# Design review: a minibinder for a YceI-like protein

The target, a lipid/polyisoprenoid-binding YceI-like domain-containing protein from Flavobacteriaceae: MGKGQLTIFFLMLAPILHTQTIYSTREGHILIKANIDGNAFKAESHQLSMFFDYTSKEITGSIDLRTIDTNNPQLATYLKSTQAPIWIRFSGKVPVEDFLLRPHEPIDFNWLVTIRLPNKEVQNYFKATLTHIPQGPTFSCLLSAGGFIEKTISPSLNQVVPGLEGSIEIKFAQLILKKE

The starting binder, 94 residues long: GVELERDDDGRWRLTINGRVFKEIGEDDDDFEDNNLNLGGWDPADFSPEAMLIAAEIQLHLVVLAMFPDPSPDSPVVKRAAAKIRELAEQLAAQ

The predicted pose of the binder on its target:
Amino acid sequence: MGKGQLTIFFLMLAPILHTQTIYSTREGHILIKANIDGNAFKAESHQLSMFFDYTSKEITGSIDLRTIDTNNPQLATYLKSTQAPIWIRFSGKVPVEDFLLRPHEPIDFNWLVTIRLPNKEVQNYFKATLTHIPQGPTFSCLLSAGGFIEKTISPSLNQVVPGLEGSIEIKFAQLILKKE
Amino acid sequence: GVELERDDDGRWRLTINGRVFKEIGEDDDDFEDNNLNLGGWDPADFSPEAMLIAAEIQLHLVVLAMFPDPSPDSPVVKRAAAKIRELAEQLAAQ
Repeated sequence: MGKGQLTIFFLMLAPILHTQTIYSTREGHILIKANIDGNAFKAESHQLSMFFDYTSKEITGSIDLRTIDTNNPQLATYLKSTQAPIWIRFSGKVPVEDFLLRPHEPIDFNWLVTIRLPNKEVQNYFKATLTHIPQGPTFSCLLSAGGFIEKTISPSLNQVVPGLEGSIEIKFAQLILKKE
Repeated sequence: GVELERDDDGRWRLTINGRVFKEIGEDDDDFEDNNLNLGGWDPADFSPEAMLIAAEIQLHLVVLAMFPDPSPDSPVVKRAAAKIRELAEQLAAQ
């Protein structure tokens, strides 16, 4: 790359570095419903981290399972006794090409999410909705998603959640993502 | 004023300045919609800031509906109800 080409390239990169748009939360909600050994299982955490990078259209997120409140006393006791974080991480690209950095009505899409467990990756579709709410010269990002993880699609799920009957319902309930 | 009530069937009702903002129970389809729901209030009456407050209220109402443990002493219920009242009083002041 010649000296003049490097200078032009450098000048073209500077505005990009100052215009990166990321919306995030660290107080997101995840809701989980399942049936385990014939009993209803319910869990909630209000410490879901999510980051939406509008340049790459990638949503990434993480949750420490120790932040979960659940109606299962054995799991609750186990999670409270654990000293190290138990991270579940996930990512997925938003497939909608036409949404813009502007306020808009709700946009529905099928969101393919890769979920990273300690020794396994699982891919699953969630039904997601994205809305931009006006906020001065910009907007806030409202994101919701939900879906079911069927054990027939992820055979190793029985090893992770013994006694699971049917599917796991997961909902990322109406996360408010704020510009960083 | 702000009123947050739970009926004998485990359904929650939030009233702000004498108008019902939202009623929700565990079996309501609101868990399935993934949409911002203003509870029948006119969006034209909301500033953008008020719409964000309303959305956060709705998030915590979903939490209450998911955990229908009837005990008012539940930590999840106490946390969500306290946050709803705080946000609803901000909305009522607008």

The site lay mostly on the target's strands, where hydrophobic residues (L31, I133, L142, I176) sat among polar and charged ones (H29, K33, E44, T129, S144, K171). Target loops added H46, D69 to N71, A173 and Q174. All structures and binding effects were computed with a model, and none was measured.

## Variant 1: N to G at position 34

Binder loop residue N34 had no assignable contacts, because the starting design could not be placed reliably on the target. Glycine made no appreciable difference to predicted binding. Placement stayed uncertain, and the start remained the current lead.

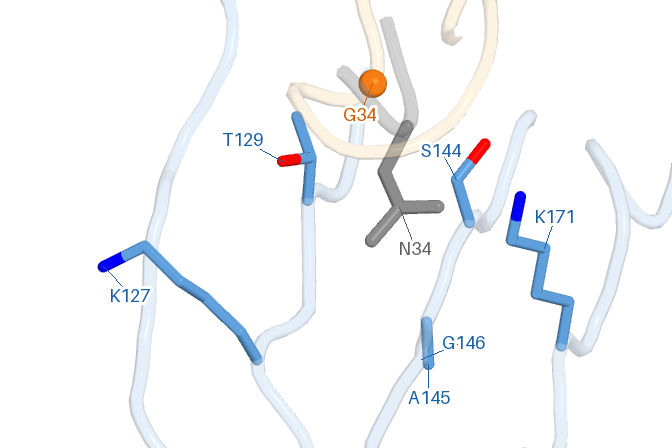
N to G at position 34, with the old side chain gray, the new residue orange, and target residues including T129, S144 and K171 blue. Each close-up shows one of several predicted models, with close polar atoms joined by dashes; the discussion ignores those that don't recur across predictions.

## Variant 2: A to L at position 55

A55, in the binder's first helix, likewise had no known partners. Leucine gave a better predicted binder, which became the current lead. It rested against target L142, so added hydrophobic contact may have helped settle the helix.

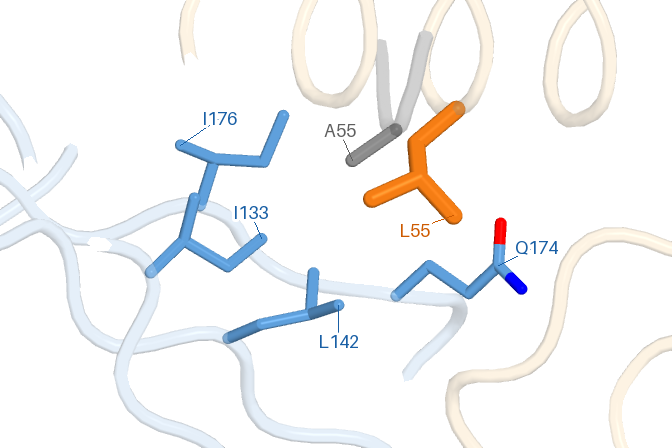
A to L at position 55, with target I133, L142, Q174 and I176.

## Variant 3: L to A at position 55, F to P at 67, A to D at 80

Binder L55 touched target L142, and loop residue F67 lay across target K42, A43, E44, T70 and N71. A80, in the binder's second helix, had no consistent partner.

Together the edits were expected to help, and all were kept. Alanine still reached target L142, while proline only grazed K42 and aspartate H29. The binder shifted: its E26, N35 and L59 gained target K33, T129 and Q174 respectively, while its F31 and N34 lost contacts. The new seating may explain the gain, which no single edit could claim.

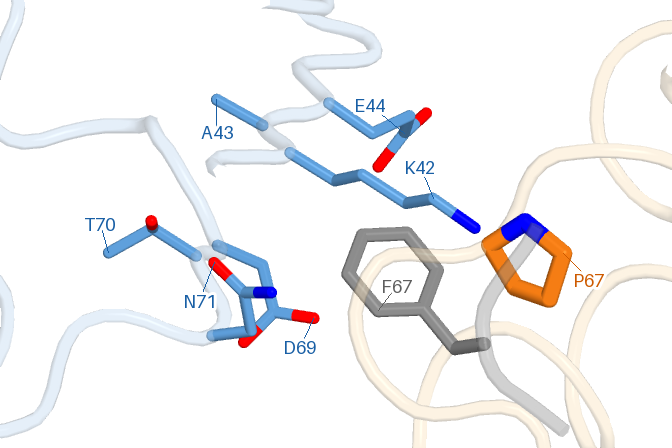
F to P at position 67, with target K42, E44, T70 and N71.

## Variant 4: N to T at position 35, R to T at 79

Binder loop residue N35 hydrogen-bonded to target T129 and S144. R79, in the second helix, formed a salt bridge with target E44 and a hydrogen bond with H46. The two threonines made a far poorer predicted binder and were dropped. No reliable placement emerged, perhaps because threonine lacked the reach and charge to sustain those links.

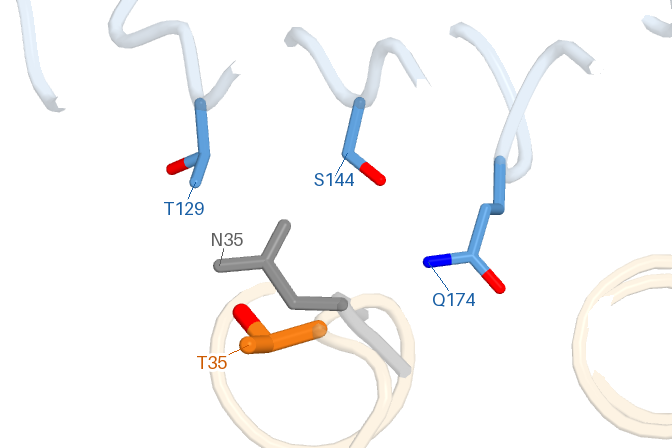
N to T at position 35, overlaid on the earlier design's pose, with target T129, S144 and Q174.

## Variant 5: D to S at position 33

Binder loop residue D33 made no lasting target contact. Predicted binding was essentially unchanged with serine, so aspartate stayed. Serine's backbone hydrogen-bonded to target T129, but neither side chain appeared to contribute much.

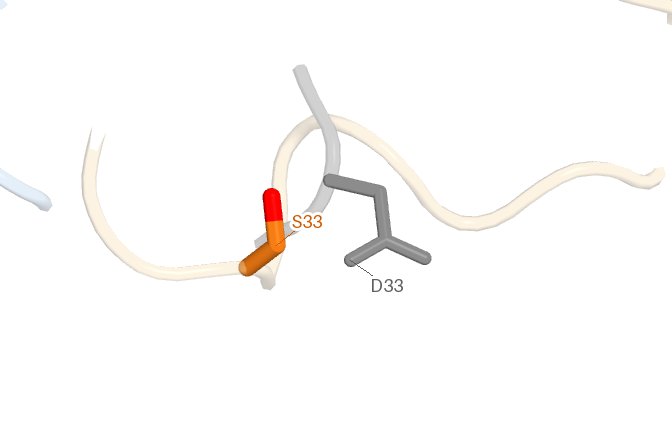
D to S at position 33, with no target residue near enough to draw.

## Variant 6: D to I at position 27, N to Y at 35, L to Y at 59

In the binder's loop, D27 paired with target K33, and N35 bonded to target T129 and S144. First-helix L59 leaned on target H29 and Q174.

This set was expected to hurt badly and was discarded. Isoleucine found no partner, and target K33 lost its salt bridges to binder positions 26 and 27. Binder Y35 touched target S144 and made a backbone bond to Q174, while binder Y59 met target H29 and A173. Losing the charge pairs and asparagine's hydrogen bonds probably outweighed these contacts.

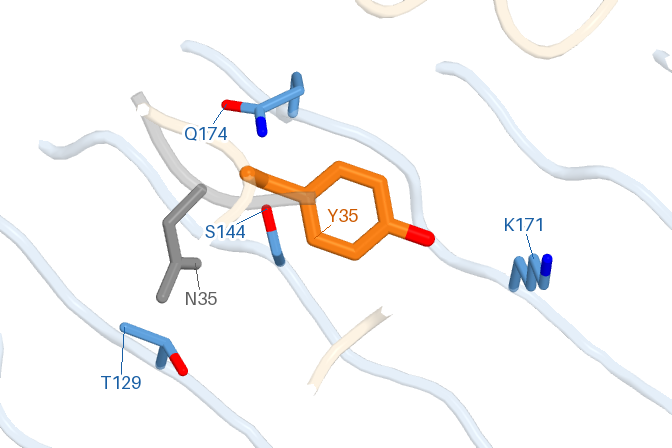
N to Y at position 35, with target T129, S144, K171 and Q174.

## Variant 7: D to N at position 29, L to S at 59

Binder loop residue D29 had no regular partner, while L59 sat against target H29 and Q174. A better predicted binder resulted and took over as the current lead. Serine hydrogen-bonded to target H29 and the Q174 backbone, asparagine brushed target E169 and K171, and binder A55 gained target I176. A small hydroxyl plausibly suited that polar spot, though the edits were not tested separately.

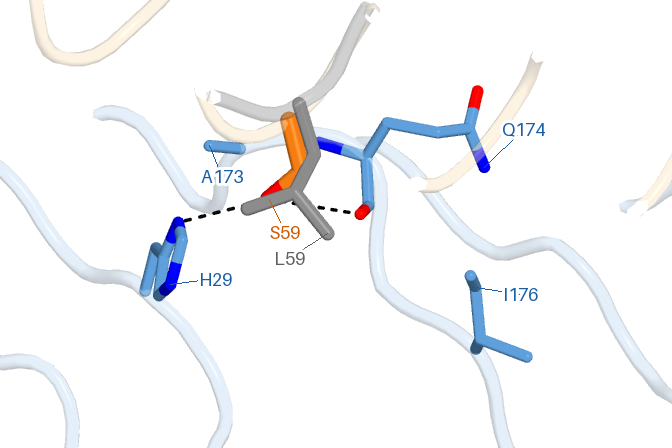
L to S at position 59, with target H29, A173, Q174 and I176.

## Variant 8: Q to T at position 58

Q58, in the binder's first helix, lay against target Q174. Threonine was predicted to be neutral and was not adopted. It preserved that contact, which may be all the position needed; contacts gained elsewhere brought no evident benefit.

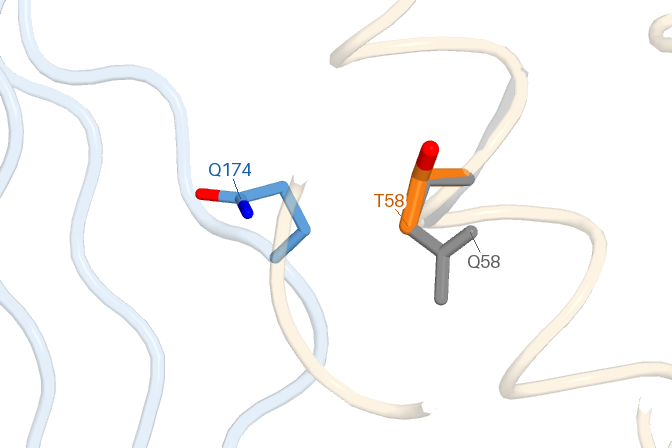
Q to T at position 58, with target Q174.

## Variant 9: S to H at position 59, V to R at 63

Binder S59 bonded to target H29 and Q174, and V63, a helical turn away, nestled against target H29, L31 and E44. The replacements were expected to hurt severely, and neither was kept. The binder could no longer be placed with confidence, possibly because two larger side chains crowded target H29.

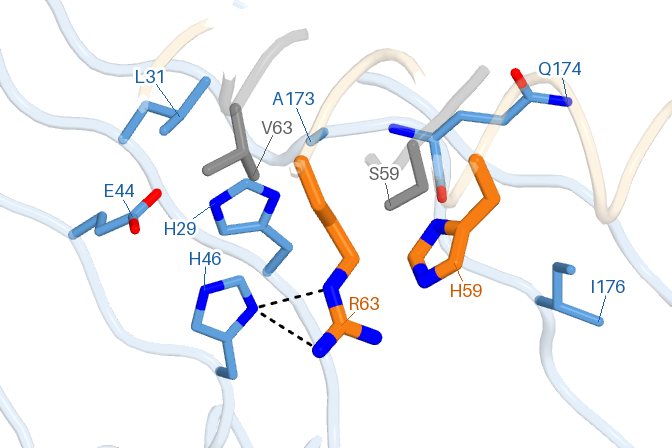
S to H at position 59 and V to R at 63, with target H29, L31, E44 and Q174.

## Variant 10: F to Q at position 31, P to A at 48

Binder loop residue F31 covered target K127, A128 and T129, while first-helix P48 skimmed target I133 and P134. The pair was expected to help and entered the current lead. Glutamine touched target K127 and A145 and hydrogen-bonded to both the backbone and side chain of S144. Alanine's contacts stayed marginal, making the new bonds the likelier cause, although an effect on the helix could not be excluded.

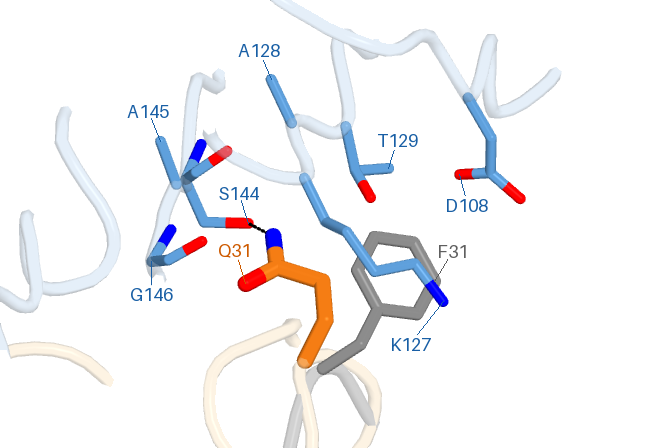
F to Q at position 31, with target K127, T129, S144 and A145.

## Variant 11: L to F at position 52, R to N at 79

First-helix L52 contacted target I133, Q135 and S140, and binder R79 held target E44 and H46. The variant was a much poorer predicted binder and was set aside. Phenylalanine traded target I133 for I176, asparagine made no stable contact, and binder N34 lost bonds to the target backbone. The missing salt bridge, the bulkier ring or both could have been responsible.

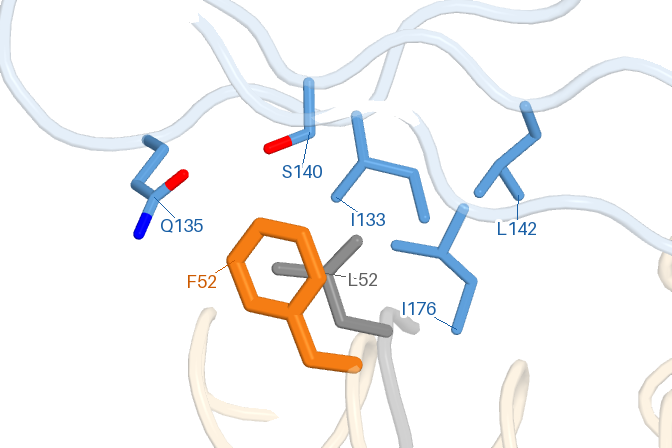
L to F at position 52, with target I133, Q135, S140 and I176.

## Variant 12: N to D at position 29, V to F at 63

Binder N29 lightly contacted target F148, E169 and K171, while binder V63 met target H29, L31 and E44. Predicted binding fell sharply, so the current lead stood. Aspartate had no steady partner, and phenylalanine spread across target H29, I30, L31 and H46. Binder Q31 and P68 lost contacts, suggesting that the ring disturbed the fit, though the restored charge may also have mattered.

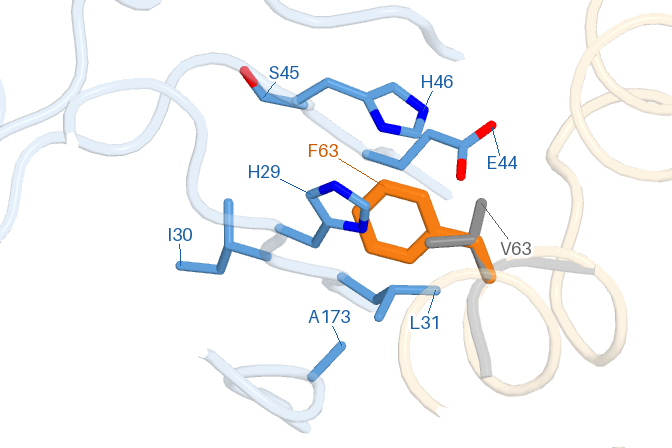
V to F at position 63, with target H29, I30, L31 and H46.

## Variant 13: E to I at position 56

E56, in the binder's first helix, only just reached target I176. This single edit was expected to hurt greatly and was rejected. Isoleucine sat more fully against I176, while binder Q31 lost target A145. These modest changes did not explain so large a drop.

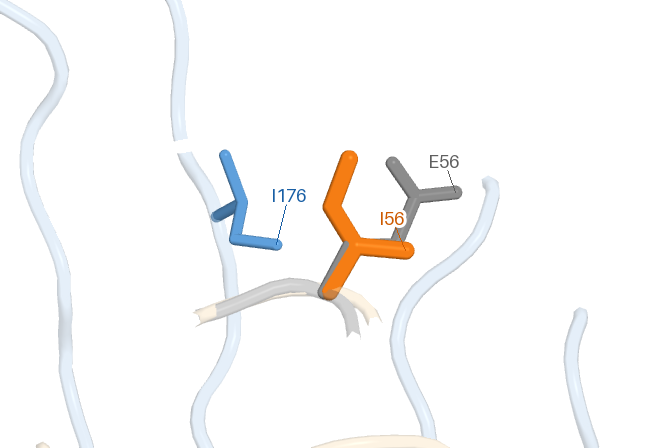
E to I at position 56, with target I176.

## Variant 14: Q to F at position 31, N to D at 35

Binder Q31 and N35 both hydrogen-bonded to target S144, and N35 also to target T129. The result was a poorer predicted binder, which was not carried forward. Phenylalanine lay along target K127 and S144 to G146, with a backbone bond to T129, while aspartate scarcely reached target P106 and T129. Binder N34 also lost bonds, pointing to a weakened polar network.

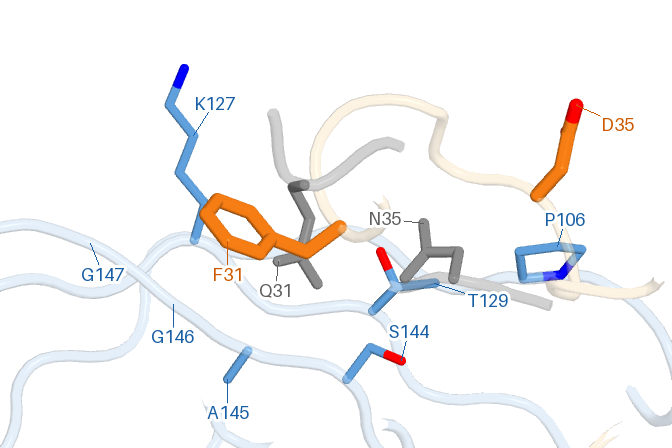
Q to F at position 31 and N to D at 35, with target K127, T129 and S144.

## Variant 15: E to W at position 26, M to Y at 51, P to H at 68

Binder loop residue E26 formed salt bridges with target K33 and K42, and first-helix M51 touched target I133. P68, between the helices, fitted against target K42 to E44, D69 and T70. The three edits were expected to do considerable harm, and none was retained. Placement became uncertain; lost charge pairing and added bulk were both plausible causes.

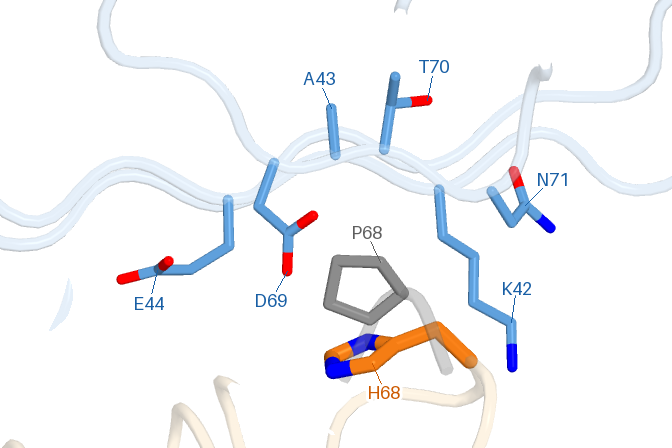
P to H at position 68, overlaid on the earlier design's pose, with target K42, E44, D69 and T70.

## Variant 16: D to N at position 28, V to I at 63

The backbone of binder loop residue D28 bonded to target K171, and binder V63 adjoined target H29, L31 and E44. These edits yielded a poorer predicted binder and were left out. Asparagine lost the bond, although binder N29 picked one up, and isoleucine additionally reached target H46. The extra methyl group or the lost charge may have mattered, but the contacts gave no clear answer.

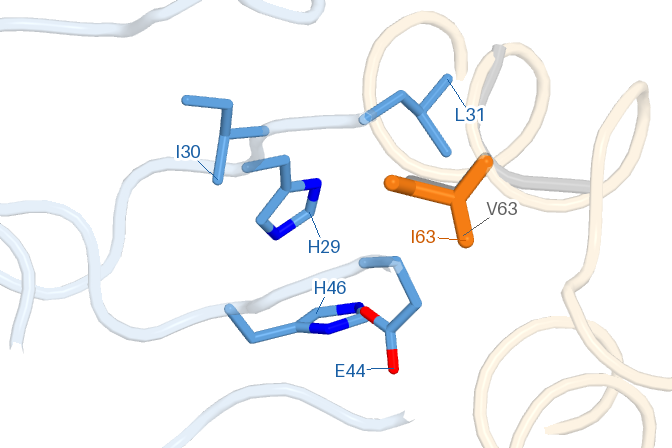
V to I at position 63, with target H29, L31, E44 and H46.

## The final design

Variant 10 was the best overall, and a far better predicted binder than the start. It carried D to N at position 29, F to Q at 31, P to A at 48, L to S at 59, F to P at 67 and A to D at 80, and its interface was modelled with confidence.

Its sequence: GVELERDDDGRWRLTINGRVFKEIGEDDNDQEDNNLNLGGWDPADFSAEAMLIAAEIQSHLVVLAMPPDPSPDSPVVKRDAAKIRELAEQLAAQ

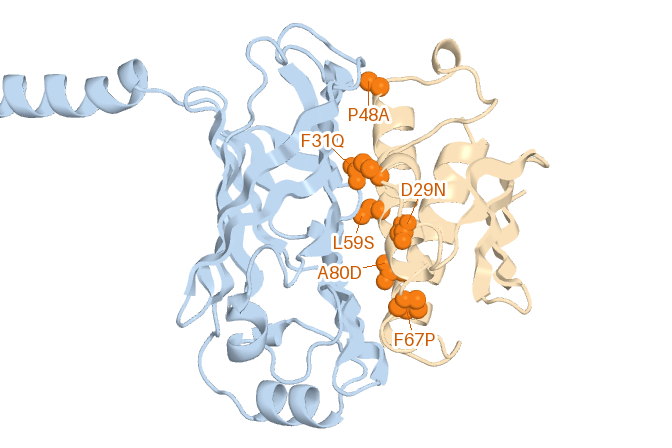
The final complex, with the target pale blue, the binder pale orange and side chains that differ from the start as orange spheres.

## What this target wants from a binder

The predictions favored a loop of neutral amides: binder Q31 and N35 bonding around target S144 and T129, and binder N34 engaging the target backbone. They also favored complementary charges, with an acid at position 26 facing target K33 and K42, and arginine at 79 facing target E44.

Along the first helix, the preferred design set hydrophobic M51 and L52 against target I133, and A55 against target L142 and I176. Near target H29, compact residues fared best: serine at 59 for hydrogen bonding and valine at 63 for packing. Binder P68 covered the patch around target A43.

The predictions argued most directly against isoleucine in place of binder E56. They also disfavored enlarging positions 52, 59 or 63 and replacing binder E26, N35, P68 or R79, though each of those cautions came from combined edits.